# Mutating a minibinder against a YmaF family protein

The site on this YmaF family protein posed a mixed chemical problem. Its β-strands displayed aromatic and aliphatic side chains beside several glutamates, so a binder had to cover a greasy surface while accommodating negative charges and exposed backbone groups. Every structure and binding outcome described here was computed rather than measured.

Target sequence: MSNENRCNRERNHNHEFIGSTKLAERGEERHNHRFAGVSSLAIPCGRSHYHVLETTTDSLDHIHKICVKTGLAVYLENGEHVHFVEASTSCSDGHSHCFEVATLISSPLV

Starting binder, 64 residues: SLKRLFRRNGRILRFFFRGVSDREARRQFRFNSRFLRRMFSEYKGLRVTYEKDKNGQPYILLEQ

Modelled complex:
Amino acid sequence: MSNENRCNRERNHNHEFIGSTKLAERGEERHNHRFAGVSSLAIPCGRSHYHVLETTTDSLDHIHKICVKTGLAVYLENGEHVHFVEASTSCSDGHSHCFEVATLISSPLV
Amino acid sequence: SLKRLFRRNGRILRFFFRGVSDREARRQFRFNSRFLRRMFSEYKGLRVTYEKDKNGQPYILLEQ
């Protein structure tokens, strides 16, 4: 493997993310949660990659955990990329929440 | 945000699949299209389609 290939290797990165879960429960117990965080470093998948999102939601007398894989990278015309997620939180207080989030663009480790 | 970029680009965005097979790109498109339709639900007449450019590069076209 040439030195140029090793020197030109794309730096690993992560993405910030922010979102809200969908509603869960019924009646006066119906609610959602907000969450935010920074993804893992890129995890190779073929010639593409994904990330893990791991965080806890805000509290409404309970919290939920999030630990999920993103979809694969999709690239905008300017060369930046994002990842989409559709998943569920952990079960807490007898329920969980579905959520959808797109990451922000990548943040290089510099 | 993606919505700000969408508005700034004249209500059109392209999301390119790189380094994945056509089968995997189409699989990701099924998921991504549902996500995009929900995220951009405030935009009436929104179209989300699987397209290829002149070189055969697959992408998601999001346009109003």
């Amino acid at each position: 493997m040439s030195n140029e290939n090793r020197c030109n290797r794309e730096r690993n990165h992560n993405h910030e993310f922010i979102g809200s879960t969908k509603l869960a429960e019924r009646g006066e117990e119906r609610h959602n949660h907000r969450f935010a965080g920074v993804s893992s470093l890129a995890i190779p998948c073929g010639r593409s990659h994904y990330h893990v999102l791991e965080t806890t939601t805000d509290s409404l007398d309970h919290i939920h955990k999030i630990c999920v894989k993103t979809g694969l990278a999709v690239y905008l015309e300017n060369g930046e990329h994002v990842h989409f997620v559709e998943a569920s939180t952990s079960c807490s207080d007898g329920h969980s929440h579905c959520f959808e989030v797109a990451t922000l663009i990548s943040s290089p480790l510099v | 945000s993606l919505k700000r970029l969408f508005r700034r680009n004249g209500r059109i965005l392209r999301f390119f699949f790189r380094g994945v097979s056509d089968r995997e790109a189409r699989r990701q498109f099924r998921f991504n299209s549902r996500f995009l339709r929900r995220m951009f639900s405030e935009y009436k007449g929104l179209r989300v389609t699987y397209e290829k450019d002149k070189n055969g590069q697959p992408y998601i076209l999001l346009e109003q």

The binder's first strand lay against target Val74 through Glu77, while its second helix ran from target Leu72 across Phe84 toward Glu86 and Glu100. Each candidate was made from, and compared with, the parent sequence, meaning the best design up to that point.

## Gln28→Ala/Leu36→Val

In the binder's second helix, Gln28 lay against target Leu72 and hydrogen-bonded to its backbone, while Leu36 touched target Phe84. Shortening both was expected to reduce affinity sharply. The candidate could not be placed reliably on the target. Losing a hydrogen bond and hydrophobic bulk together may have been too costly, though the two effects could not be separated.

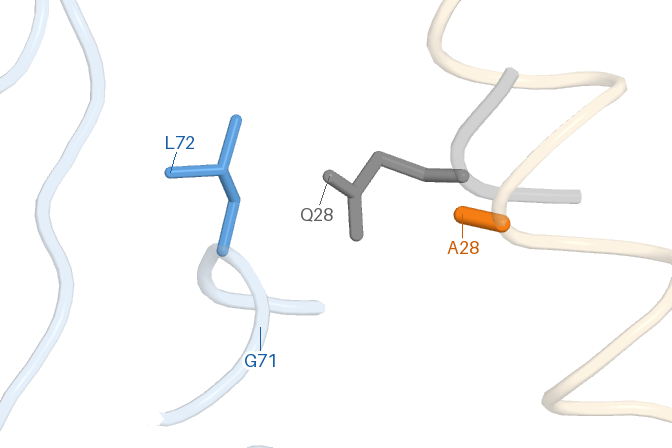
Gln28→Ala beside target Gly71 and Leu72, with the old side chain in gray, the new one in orange and target residues in blue. In every panel, a dashed line is a polar contact in that particular model; a bond that most other predictions lack is treated as absent in the text.

## Gln28→Glu

This mutation replaced the amide of binder Gln28, the partner of target Leu72, with a similarly shaped carboxylate. It was expected to enhance affinity, and Glu28 entered the parent sequence. Both the packing and the hydrogen bond to the Leu72 backbone persisted, while binder Glu24 lost contact with that residue. A carboxylate may accept a stronger hydrogen bond from a backbone NH, but the contacts alone did not explain the gain.

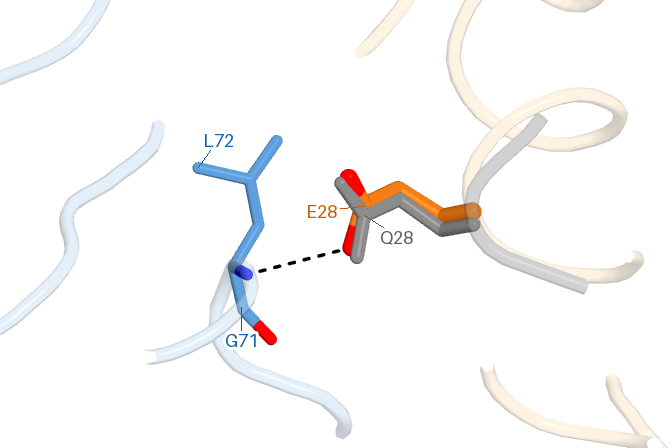
Gln28→Glu with target Gly71 and Leu72.

## Phe16→Leu

Binder Phe16, in the first strand, shared a backbone hydrogen bond with target Tyr75 and rested against Tyr75 and Glu77. With leucine there, predicted affinity fell steeply. The hydrogen bond and Tyr75 packing survived, but the Glu77 contact disappeared, suggesting that a broad aromatic ring spanned these two side chains better than a small aliphatic group.

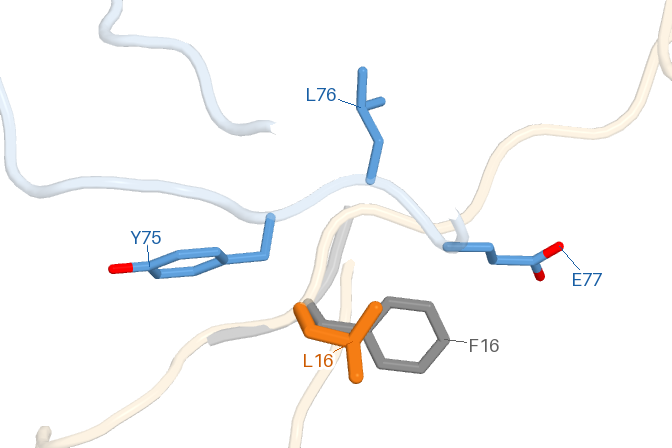
Phe16→Leu beside target Tyr75, Leu76 and Glu77.

## Arg18→Ile/Phe35→Glu

Arg18, in a binder loop, leaned on target Tyr75, and Phe35, in the second helix, covered target Phe84, Glu100, Val101 and Ala102. Together the mutations were expected to reduce affinity greatly, and no dependable binding geometry emerged. A carboxylate facing Phe84 and Glu100 would plausibly suffer both desolvation and repulsion, although removing the arginine could also have mattered.

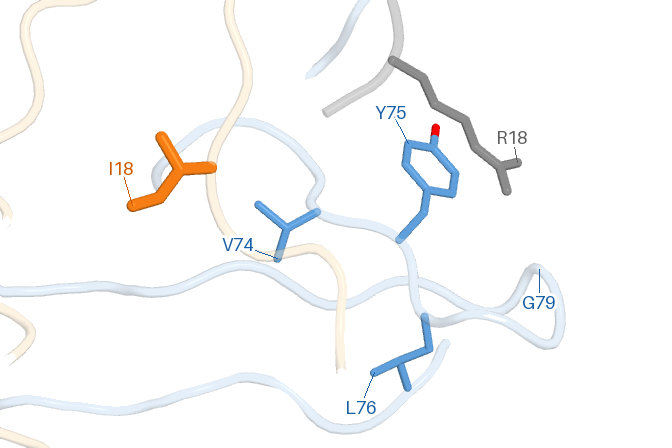
Arg18→Ile, superimposed on the earlier design's pose, with target Val74, Tyr75, Leu76 and Gly79.

## Phe35→Leu

Here leucine replaced the ring of binder Phe35, which stretched from target Phe84 to Ala102. Expected affinity was essentially unchanged, and the parent sequence kept phenylalanine. Leu35 still met target Phe84 and Glu100 but no longer reached Val101 or Ala102, so neither aromaticity nor that extra reach seemed necessary.

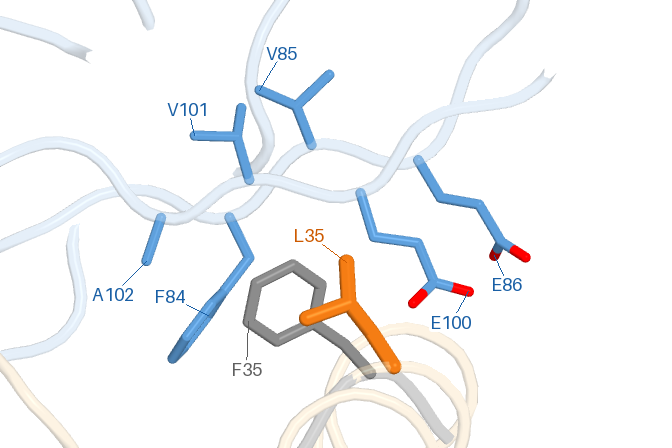
Phe35→Leu among target Phe84, Val85, Glu86, Glu100, Val101 and Ala102.

## Glu28→Gln/Gln57→Arg

This candidate restored the binder's amide beside target Leu72 and changed Gln57, a third-strand residue with no consistent target contact. The pair was expected to reduce affinity. Gln28 kept the hydrogen bond, binder Glu24 returned to Leu72, and Arg57 found no steady partner. The earlier single mutation at position 28 suggested that losing glutamate could account for the decline, leaving the effect of Arg57 uncertain.

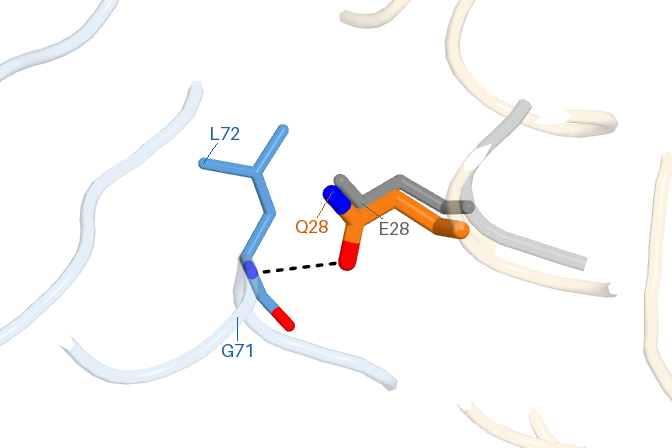
Glu28→Gln near target Gly71 and Leu72.

## Glu28→Asn

Binder Glu28, hydrogen-bonded to the backbone of target Leu72, became a shorter, neutral asparagine. A large loss of affinity was predicted. Asn28 retained the bond and packing, and binder Val20 also reached Leu72. However, binder Phe31 lost target Phe84 and Val85, and binder Arg38 stopped packing against target Glu100. Maintaining the bond with a shorter side chain may have pulled the helix out of position.

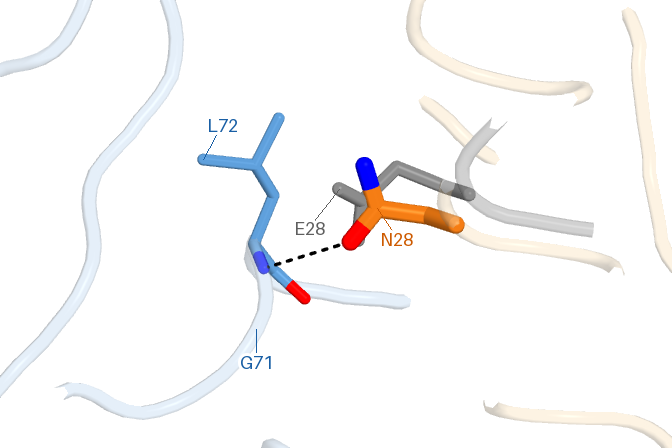
Glu28→Asn alongside target Gly71 and Leu72.

## Phe17→Leu/Leu36→Met

Two hydrophobic binder residues changed together: Phe17, in the loop over target Val74, and Leu36, against target Phe84. The combination was expected to reduce affinity severely, and the modelled placement became unreliable. Both replacements were nonpolar, so shape probably mattered at one position or both.

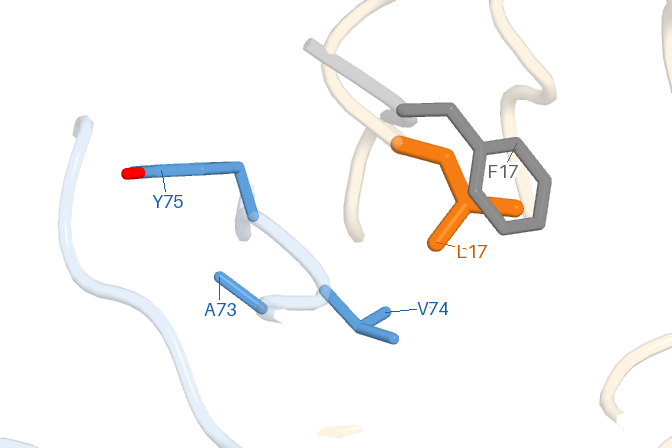
Phe17→Leu with target Ala73, Val74 and Tyr75.

## Leu36→Ile

Binder Leu36, resting on target Phe84, was exchanged for its β-branched isomer. This was expected to reduce affinity substantially. Ile36 still touched Phe84, but binder Phe31 no longer did. Branching next to the backbone may have disturbed how the helix settled around the target's ring.

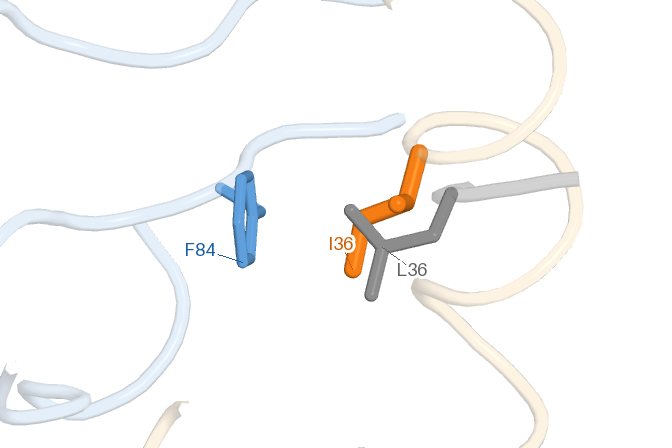
Leu36→Ile beside target Phe84.

## Phe17→His

Histidine took the place of binder Phe17 over target Val74. Predicted affinity dropped far below that of the parent sequence, and no trustworthy pose was found. A smaller, polar ring was probably a poor partner for valine's methyl groups, though an effect on the binder's own fold was also possible.

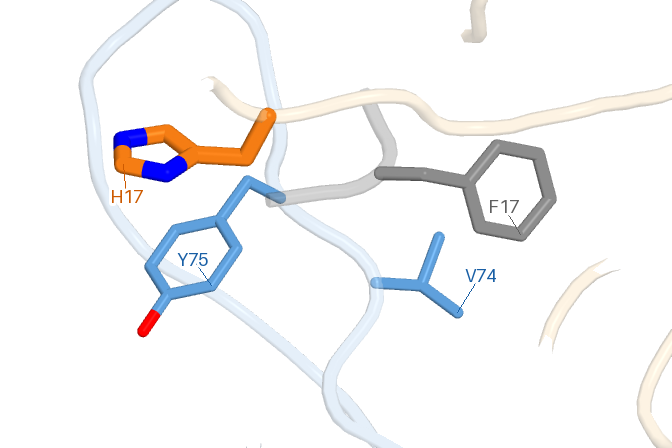
Phe17→His near target Val74 and Tyr75.

## Phe31→Val/Arg38→Asn

On the second helix, binder Phe31 covered target Phe84, Val85 and Glu86. Binder Arg38 formed salt bridges with target Glu86 and Glu100 but sat near the positive charge of target Lys22. Replacing both was expected to leave affinity about the same, and neither mutation was kept. Val31 only grazed Glu86, while Asn38 lay against Glu100 and hydrogen-bonded to it. Either the lost contacts mattered little, or the new bond and relief from repulsion offset them.

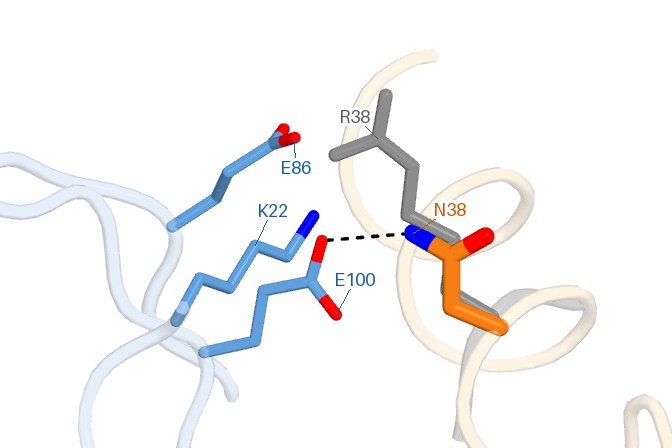
Arg38→Asn with target Lys22, Glu86 and Glu100.

## Arg34→Tyr

Binder Arg34 formed a salt bridge from the second helix to target Glu86. Substituting tyrosine was expected to reduce affinity. Tyr34 merely brushed Glu86 and Glu100, and binder Phe31 lost target Phe84 and Val85. A neutral ring apparently could not replace a positive charge beside these carboxylates.

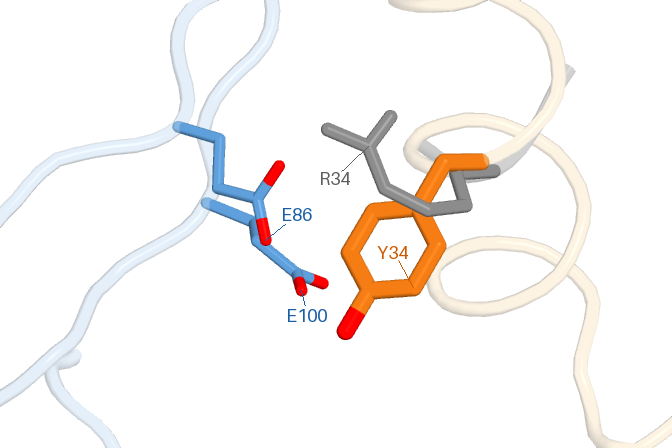
Arg34→Tyr beside target Glu86 and Glu100.

## Phe35→Val

Binder Phe35, lying across target Phe84, Glu100, Val101 and Ala102, was trimmed to valine. The mutation was expected to enhance affinity and was carried forward with Glu28. Val35 kept the first three contacts, and binder Met39 now reached Ala102. Since leucine had made little difference, the still smaller valine may have been compact enough to let the helix settle more snugly.

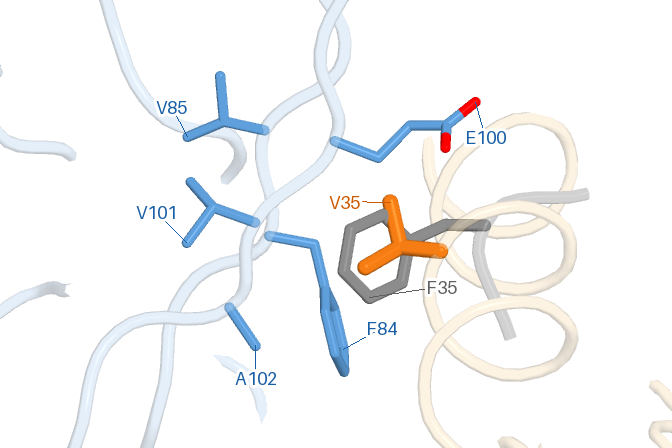
Phe35→Val among target Phe84, Val85, Glu100, Val101 and Ala102.

## Leu5→Tyr

Leu5, in the binder's first helix, touched target Leu76. Tyrosine made no appreciable difference to predicted affinity, so leucine stayed. Tyr5 contacted the same residue and gained no others, suggesting that there was room for a ring but little for it to do.

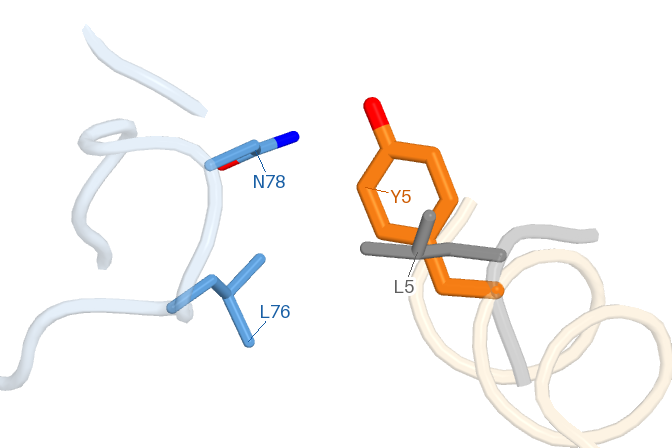
Leu5→Tyr near target Leu76 and Asn78.

## Glu28→Val/Val35→Ile

In the parent sequence, Glu28 now touched target Gly71 as well as bonding to Leu72, and Val35 met target Phe84, Glu100 and Val101. Changing both was expected to reduce affinity greatly. Val28 touched Leu72 without a hydrogen bond, and both it and binder Phe31 lost Gly71. Ile35 traded target Val101 for Val85 and Glu86. The missing bond was a plausible cause, but added bulk at position 35 could have contributed.

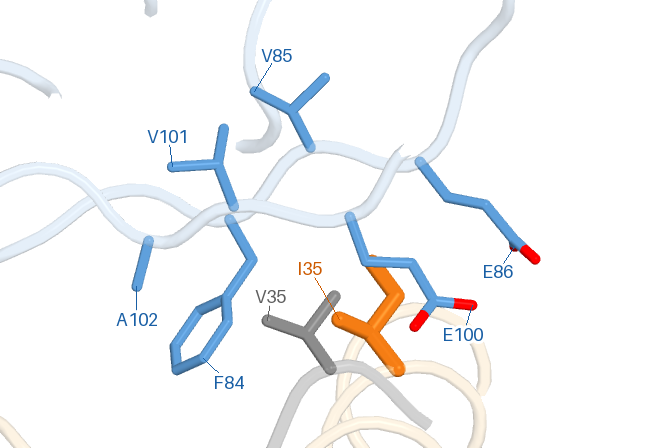
Val35→Ile with target Phe84, Val85, Glu86, Glu100, Val101 and Ala102.

## Phe16→Trp/Phe31→Met

Binder Phe16 spanned target Tyr75 and Glu77, while binder Phe31 lay against target Gly71, Phe84 and Glu86. This pair of mutations was expected to enhance affinity, and both were kept. Trp16 preserved both contacts and the backbone hydrogen bond, and Met31 exchanged Gly71 for Val85. The indole may have offered a broader surface, or flexible methionine a closer fit, but neither was tested alone.

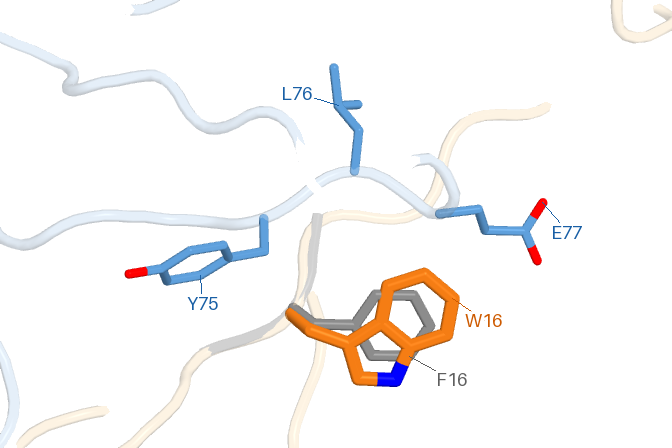
Phe16→Trp beside target Tyr75, Leu76 and Glu77.

## The resulting binder

The best design carried Phe16→Trp/Gln28→Glu/Phe31→Met/Phe35→Val. Together these were expected to enhance affinity greatly over the starting binder, and the interface was modelled with confidence.

Final sequence: SLKRLFRRNGRILRFWFRGVSDREARREFRMNSRVLRRMFSEYKGLRVTYEKDKNGQPYILLEQ

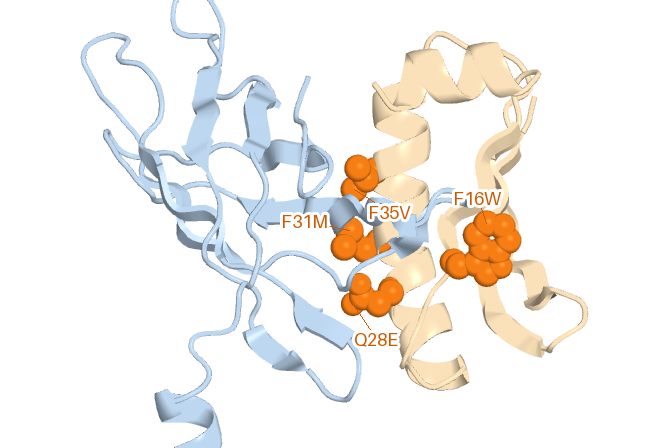
The final complex, with the target in pale blue, the binder in pale orange and side chains that differ from the start as orange spheres.

## What this target wants from a binder

Along target Val74 through Glu77, the predictions favored backbone pairing with Tyr75 supported by aromatic side chains: a broad ring at binder position 16 and phenylalanine at 17. Binder Phe15, never varied, bridged target Val74, Leu76, Val82 and Phe84.

On the second helix, they favored glutamate at 28 to meet the backbone of target Leu72, and arginine at 34 to pair with target Glu86. Around target Phe84, the preferred arrangement was nonpolar, with compact valine at 35, leucine at 36 and, in the best design, methionines at 31 and 39. Position 5 tolerated tyrosine, and positions 31 and 38 tolerated a joint change to valine and asparagine.

The predictions argued against leucine at 16, histidine at 17, asparagine at 28, tyrosine at 34 and isoleucine at 36. Nonpolar residues at 28 and a carboxylate at 35 also looked unfavorable, although that evidence came only from paired mutations.